Side-chain replacements in a nanobody against a DUF2200 protein

The target was a bacterial DUF2200 domain-containing protein.

Target sequence: MDTVIYWFTGYDKEGLQAQLEKEVDIETFFAEAPQMHPNASKIKGVVCGVRVEEIADPLMQKIRWLDKLVDELAKGKAMEKVLRS

Starting nanobody, numbered sequentially along the chain: QVQLVESGGGLVQPGGRLRLSCAASGFSLYFYDIQWYRQSPGTERELVAAIALDLGHTDYGDSVKGRFTISRDNAKTTVYLEMNSLKPEDTATYYCSARLLFRGYWGRGTQVTVSS

The two are predicted to dock like this:
Amino acid sequence: MDTVIYWFTGYDKEGLQAQLEKEVDIETFFAEAPQMHPNASKIKGVVCGVRVEEIADPLMQKIRWLDKLVDELAKGKAMEKVLRS
Amino acid sequence: QVQLVESGGGLVQPGGRLRLSCAASGFSLYFYDIQWYRQSPGTERELVAAIALDLGHTDYGDSVKGRFTISRDNAKTTVYLEMNSLKPEDTATYYCSARLLFRGYWGRGTQVTVSS
Repeated sequence: MDTVIYWFTGYDKEGLQAQLEKEVDIETFFAEAPQMHPNASKIKGVVCGVRVEEIADPLMQKIRWLDKLVDELAKGKAMEKVLRS
Repeated sequence: QVQLVESGGGLVQPGGRLRLSCAASGFSLYFYDIQWYRQSPGTERELVAAIALDLGHTDYGDSVKGRFTISRDNAKTTVYLEMNSLKPEDTATYYCSARLLFRGYWGRGTQVTVSS
């Protein structure tokens, strides 16, 4: 899971840990992300009954993008396929 | 102070109905996925119902489909579980859970007892 977060947001271990310890709100978490991955827009599919590429709200889309990646990893998808290239 | 609080549990006869409520104190539920779980002593916790608050998508455990309905108020501050046609096997402690990415909260639970 942490590898997915590093890929998706550009946080490293220390940066992620700092944000979690500060308990920043979810909007701040993504706003302060060092580098949202440019291939995040290649994340497609359904999670929680919603097709993530069709979500209009940018903040909600980032949330569901990350949820989708974590769901794929939990279902056994290979890391190199979870991390869109 | 951040809390999830369940209410509405109690003792009811078979075939009866109850309405459970789950409300947040100290934070907004707007982006959260909300689940109801239940657990009887000696068993594993069982998913009962789930709702994605932003989108309204719902899901149910097989044993409660058609009998239970999860819903939310318009302000998305309270989640409800309407329980109809209650059976003795529905007797359990019911827990509300709120999840957003790597954050999660659990309520303390509310007891539902369906006496035969």

All structures and binding effects described here were predicted by computation, and none was measured.

1. The replacement L101→G, in the nanobody's CDR3, was expected to give a weaker binder than the starting design, which served as the baseline. Glycine removed a hydrophobic side chain and allowed the backbone more freedom. Neither molecule could be placed reliably on the target, so no particular contact accounted for the result, and the baseline stayed as it was.

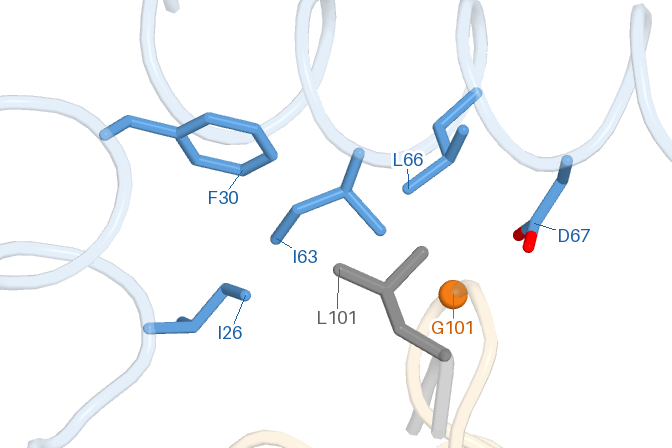
L101→G beside target I26, F30, I63, L66 and D67, with the old side chain in gray, the new one in orange and target residues in blue. Each close-up shows one of several predicted models, with close polar atoms joined by dashes; the description keeps to bonds found in a majority of the models.

2. With H57→D in CDR2, the nanobody was expected to be a weaker binder. An imidazole ring gave way to a short, negatively charged side chain. The binding geometry was uncertain both before and after, which left the cause unknown. Histidine was retained.

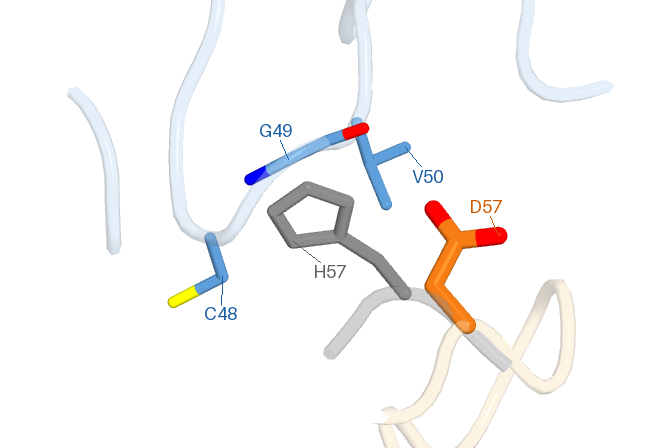
H57→D with target C48, G49 and V50.

3. The CDR2 mutant D54→N + L55→K was predicted to bind more weakly than the baseline and was set aside. It neutralized an acid and exchanged a hydrophobic neighbor for a base, making the loop more positive. No dependable model of the complex emerged, and the effects of the two replacements could not be separated.

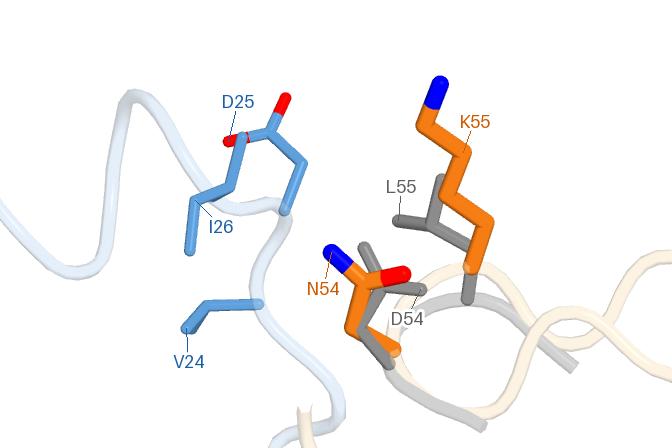
D54→N + L55→K with target V24, D25 and I26, the old binder laid onto the new pose.

4. D54→V + R103→W was also expected to produce a weaker binder. Both replacements traded charge for hydrophobic surface, one in CDR2 and the other in CDR3. Such surface generally helps when it meets a complementary patch, but the nanobody's position remained too uncertain to judge the fit. Neither was kept.

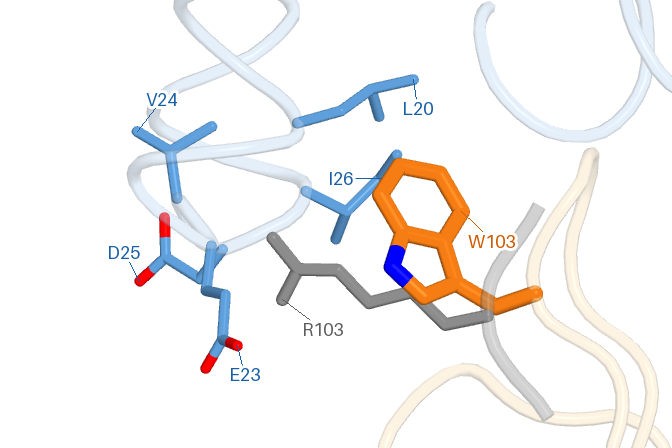
R103→W with target L20, E23, V24, D25 and I26.

5. For L101→Y, the prediction was a weaker binder. Tyrosine put a larger, aromatic side chain with a polar tip into CDR3. As with glycine at this position, there was no trustworthy arrangement from which to read an explanation, and the starting design remained the baseline.

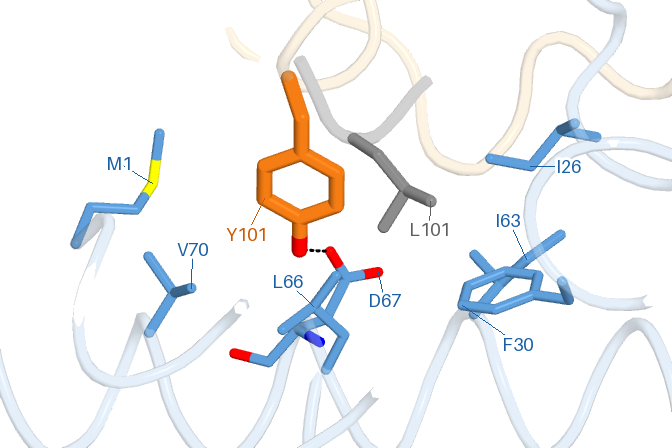
L101→Y among target M1, I26, F30, I63, L66, D67 and V70.

6. A mutant carrying D33→E + D54→Y was expected to be a weaker binder and was not carried forward. It lengthened an acidic side chain in CDR1 while preserving its charge, and replaced an acid in CDR2 with an aromatic ring. The mode of binding was still unresolved, so contacts offered no explanation.

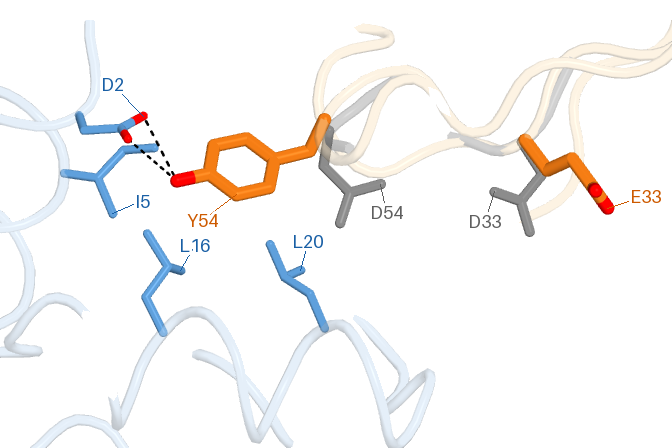
D33→E + D54→Y with target D2, I5, L16 and L20, the old binder laid onto the new pose.

7. F31→Y + D33→I, both in CDR1, gave what was expected to be a much stronger binder. The nanobody now took up a well-defined position. Its Y31 lay against the helical target residues L59, M60 and I63 and made a backbone hydrogen bond to target R64, while its I33 packed against target C48 and R64.

Isoleucine plausibly suited the cysteine and the aliphatic stem of the arginine better than aspartate, which is costly to strip of water. Tyrosine preserved an aromatic face for the hydrophobic helix surface and added a hydroxyl. Because the replacements came together, neither could be credited alone. This mutant became the baseline.

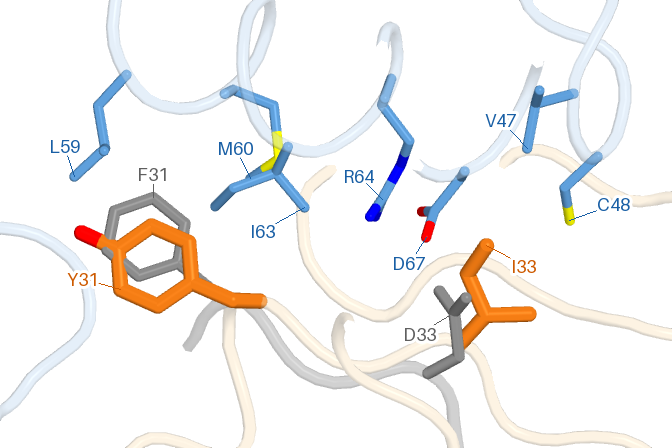
F31→Y + D33→I with target V47, C48, L59, M60, I63, R64 and D67.

8. I51→T + L101→Y was expected to yield a much weaker binder than the new baseline. In CDR2, residue 51 only grazed target C48 in either form. In CDR3, L101 had packed against target I26, F30, I63 and L66, whereas Y101 met F29, F30 and L66 and formed a backbone hydrogen bond to D67.

Contacts shifted elsewhere too. Nanobody A52 and L55 reached target C48 and V50, respectively, and nanobody D54 formed a salt bridge with target R64. Meanwhile, nanobody D59 left target C48 and nanobody L100 left target I63. Residue 51 commonly points into a nanobody's core, so a polar threonine may have disturbed the support for CDR2, although it was not tested alone. The mutant was discarded.

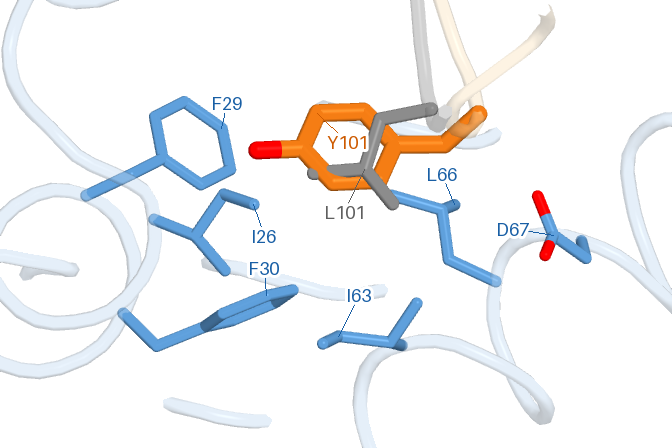
L101→Y with target I26, F29, F30, I63, L66 and D67.

9. From A50→G + L101→Y, a stronger binder was expected. Residue 50 in CDR2 made only marginal contact with target C48, with or without its methyl group. Y101 kept leucine's contacts with target F30, I63 and L66, gave up I26, and engaged D67 through both packing and a backbone hydrogen bond. Nanobody Y31 also gained a hydrogen bond to target E27.

The same tyrosine had appeared in mutant 8 with the opposite outcome, which suggested that the accompanying CDR2 replacement mattered considerably. Both G50 and Y101 entered the baseline.

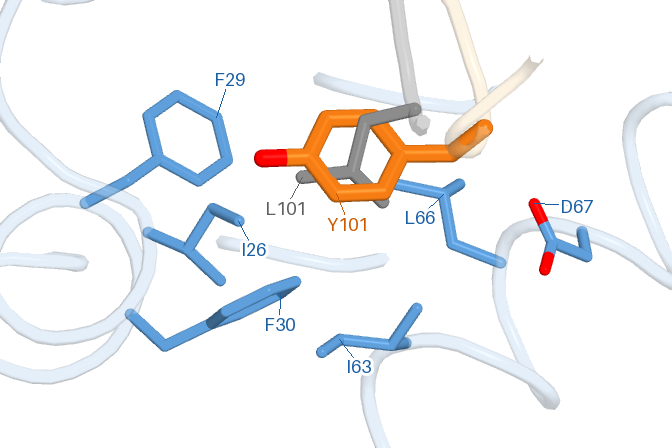
L101→Y shown against target I26, F29, F30, I63, L66 and D67.

10. The mutant D59→F + Y101→L was expected to be a weaker binder. Phenylalanine in CDR2 rested on target C48, as aspartate had. Leucine recovered the contact with target I26 but lost the packing and backbone hydrogen bond to D67. Although nanobody F102 gained contact with target L66, nanobody Y31 lost its hydrogen bonds to target E27 and R64, and nanobody R99 lost its bond to the backbone of target D67. The added hydrophobic contact apparently did not repay these polar losses, and the baseline was unchanged.

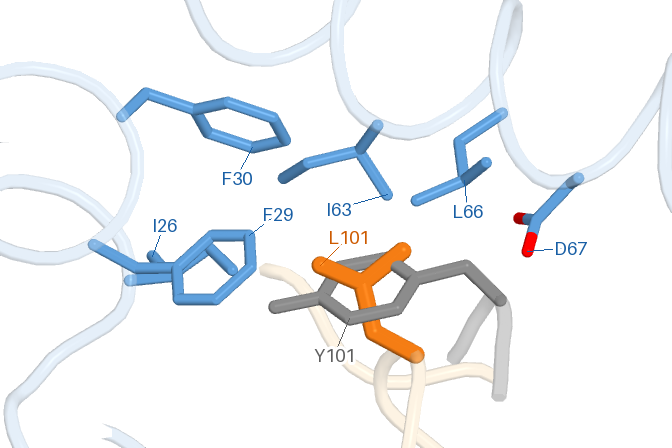
Y101→L with target I26, F29, F30, I63, L66 and D67.

11. With Y31→F + Y32→D in CDR1, the prediction was a much weaker binder, and the pair was dropped. In the baseline, Y31 had covered target I26, L59, M60 and I63 and hydrogen-bonded to E27 and R64, while Y32 had only brushed target R64. The mutant could no longer be placed reliably. Phenylalanine lacked the hydroxyl suited to E27, and aspartate brought a charge next to a hydrophobic contact. Either could have contributed.

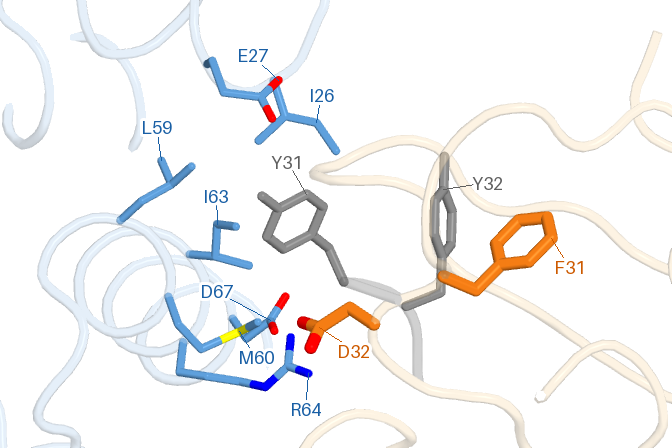
Y31→F + Y32→D with target I26, E27, L59, M60, I63 and R64, the mutant laid onto the earlier design's pose.

12. S28→M + Y32→R was likewise expected to make a much weaker binder. Both CDR1 residues had been peripheral, with S28 skimming target I26 and Y32 skimming target R64, yet the mutant had no well-defined binding position. Those light contacts did not explain so large an effect. Since this mutant and the previous one both removed Y32, its ring may have helped to shape the loop, though neither isolated that role. The baseline was retained.

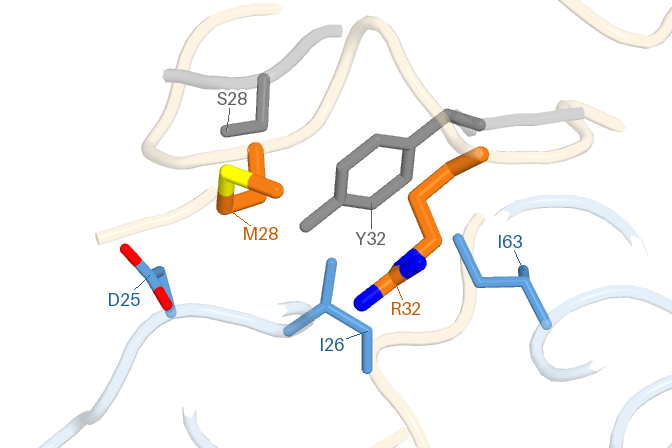
S28→M + Y32→R with target D25, I26 and I63.

13. Combining I33→Y in CDR1 with D54→E in CDR2 gave a mutant expected to bind much more weakly. I33 had fitted against target C48 and R64, and D54 against target M60. With both side chains enlarged, the modelled complex became unreliable. Crowding near the target helix was a reasonable inference, but it could not be assigned to either position, and neither replacement was kept.

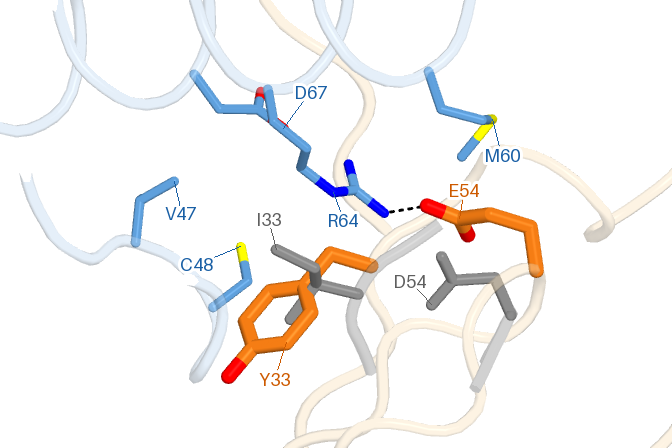
I33→Y + D54→E with target V47, C48, M60, R64 and D67.

14. The single replacement Y101→G was expected to give a stronger binder. Glycine surrendered the ring's packing against target F30, I63, L66 and D67 but preserved the backbone hydrogen bond to D67, and the adjacent nanobody F102 gained contact with target L66.

In this setting, the backbone at 101 seemed to matter more than the side chain, whose removal may have let CDR3 settle against the helix. Glycine had been unfavorable in mutant 1, where it replaced leucine before the changes at 31, 33 and 50, so its value appeared to depend on the rest of the interface. G101 joined the baseline.

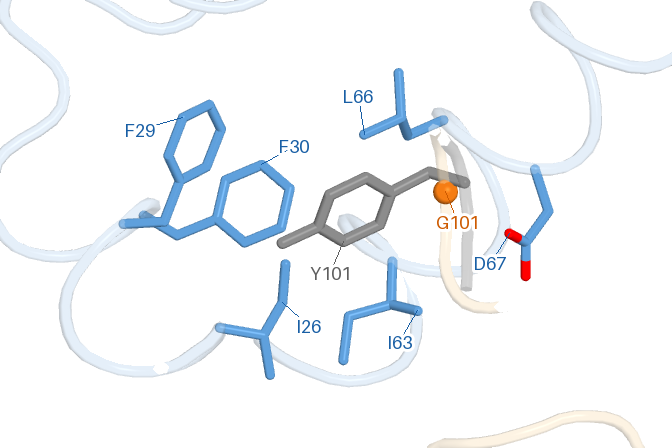
Y101→G with target I26, F29, F30, I63, L66 and D67.

15. Y30→F + L100→I left the expected binding strength about the same. Nanobody residue 30, in CDR1, lay against target M60 with or without its hydroxyl, and residue 100, in CDR3, contacted target I26 and I63 as either isomer. These conservative replacements apparently preserved the hydrophobic fit. With no clear gain, the baseline kept Y30 and L100.

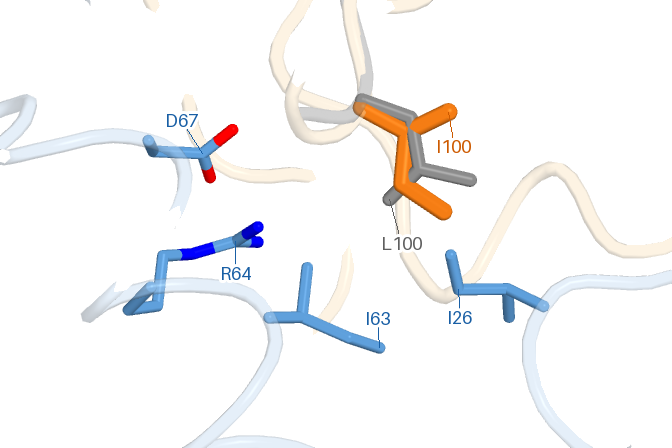
L100→I with target I26, I63, R64 and D67.

16. For I33→Y + G101→L, a much weaker binder was expected. Y33 still met target C48 but no longer packed against R64. L101 contacted target I26, F30, I63 and L66, and the backbone hydrogen bond to D67 disappeared. Nanobody L55 gained target V50, but in CDR1, Y30 lost target M60 and Y31 lost both its packing on target I26 and its hydrogen bond to E27.

The added bulk may have pushed CDR1 out of place. Each replacement had already appeared in an unfavorable pair, in mutants 10 and 13, but their separate shares remained unknown. The baseline stood.

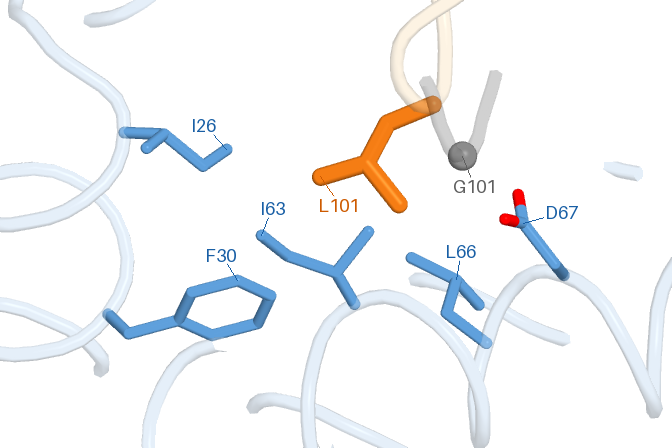
G101→L with target I26, F30, I63, L66 and D67.

17. The mutant Y31→L + F102→L was expected to be a much weaker binder and was not adopted. In CDR1, L31 kept target M60 and the backbone hydrogen bond to R64, but lost tyrosine's contacts with I26, E27, L59 and I63. In CDR3, L102 retained target I5, L20, F29 and L66 but no longer reached M1.

Nanobody Y30 also left target M60, and nanobody R99 lost its salt bridge to target D71 and its hydrogen bond to the D67 backbone. New contacts from nanobody I33, H57 and R103 to target D67, G49 and the E23 backbone, respectively, did not appear to compensate. Leucine probably could not span the surfaces covered by the aromatic rings, particularly at 31, although the replacements were not separated.

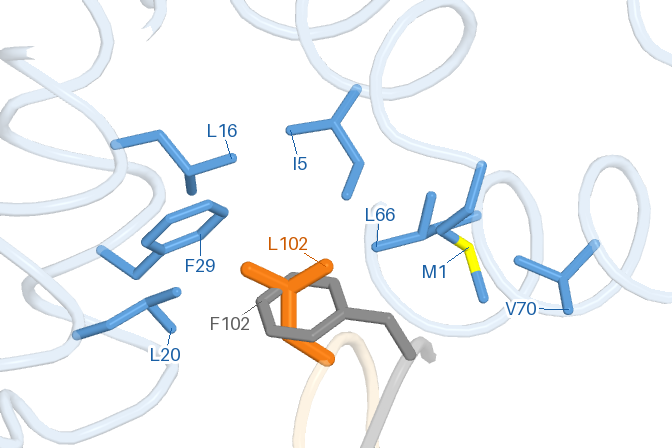
F102→L among target M1, I5, L16, L20, F29, L66 and V70.

The best design overall was mutant 14, which differed from the start by F31→Y + D33→I + A50→G + L101→G. It was expected to be a much stronger binder than the starting nanobody, and its interface was modelled with confidence.

Final sequence: QVQLVESGGGLVQPGGRLRLSCAASGFSLYYYIIQWYRQSPGTERELVAGIALDLGHTDYGDSVKGRFTISRDNAKTTVYLEMNSLKPEDTATYYCSARLGFRGYWGRGTQVTVSS

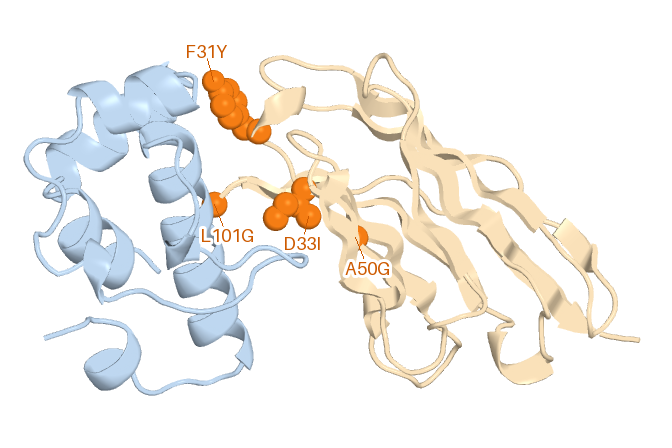
The whole final complex, with the target in pale blue, the nanobody in pale orange and the side chains that differ from the start as orange spheres.

Taken together, the predictions favored a binder that covered the target's hydrophobic helical surfaces and paired with the charged residues beside them. In CDR1, this meant tyrosine at 31, spanning target I26, L59, M60 and I63 and hydrogen-bonding to E27, along with a compact hydrophobic residue at 33, against target C48 and R64. In CDR3, it meant glycine at 101, with its backbone bond to target D67, and an aromatic ring at 102, among target M1, I5, L20, F29 and L66. Nanobody R99 supplied a positive charge for target D67 and D71, and nanobody R103 bonded to the backbone of target V24.

Position 30 accepted tyrosine or phenylalanine, and position 100 leucine or isoleucine. The favored CDR2 carried G50, with D54 forming a salt bridge to target R64, and H57 and D59 resting on target V50 and C48.

The predictions disfavored mutants that put tyrosine at 33, restored leucine at 101, placed a charge at 32, made 51 polar, or reduced both 31 and 102 to leucine, although each of these cautions came from paired replacements. Extra hydrophobic bulk was generally not favored when it came at the expense of the hydrogen bonds to target E27 and D67.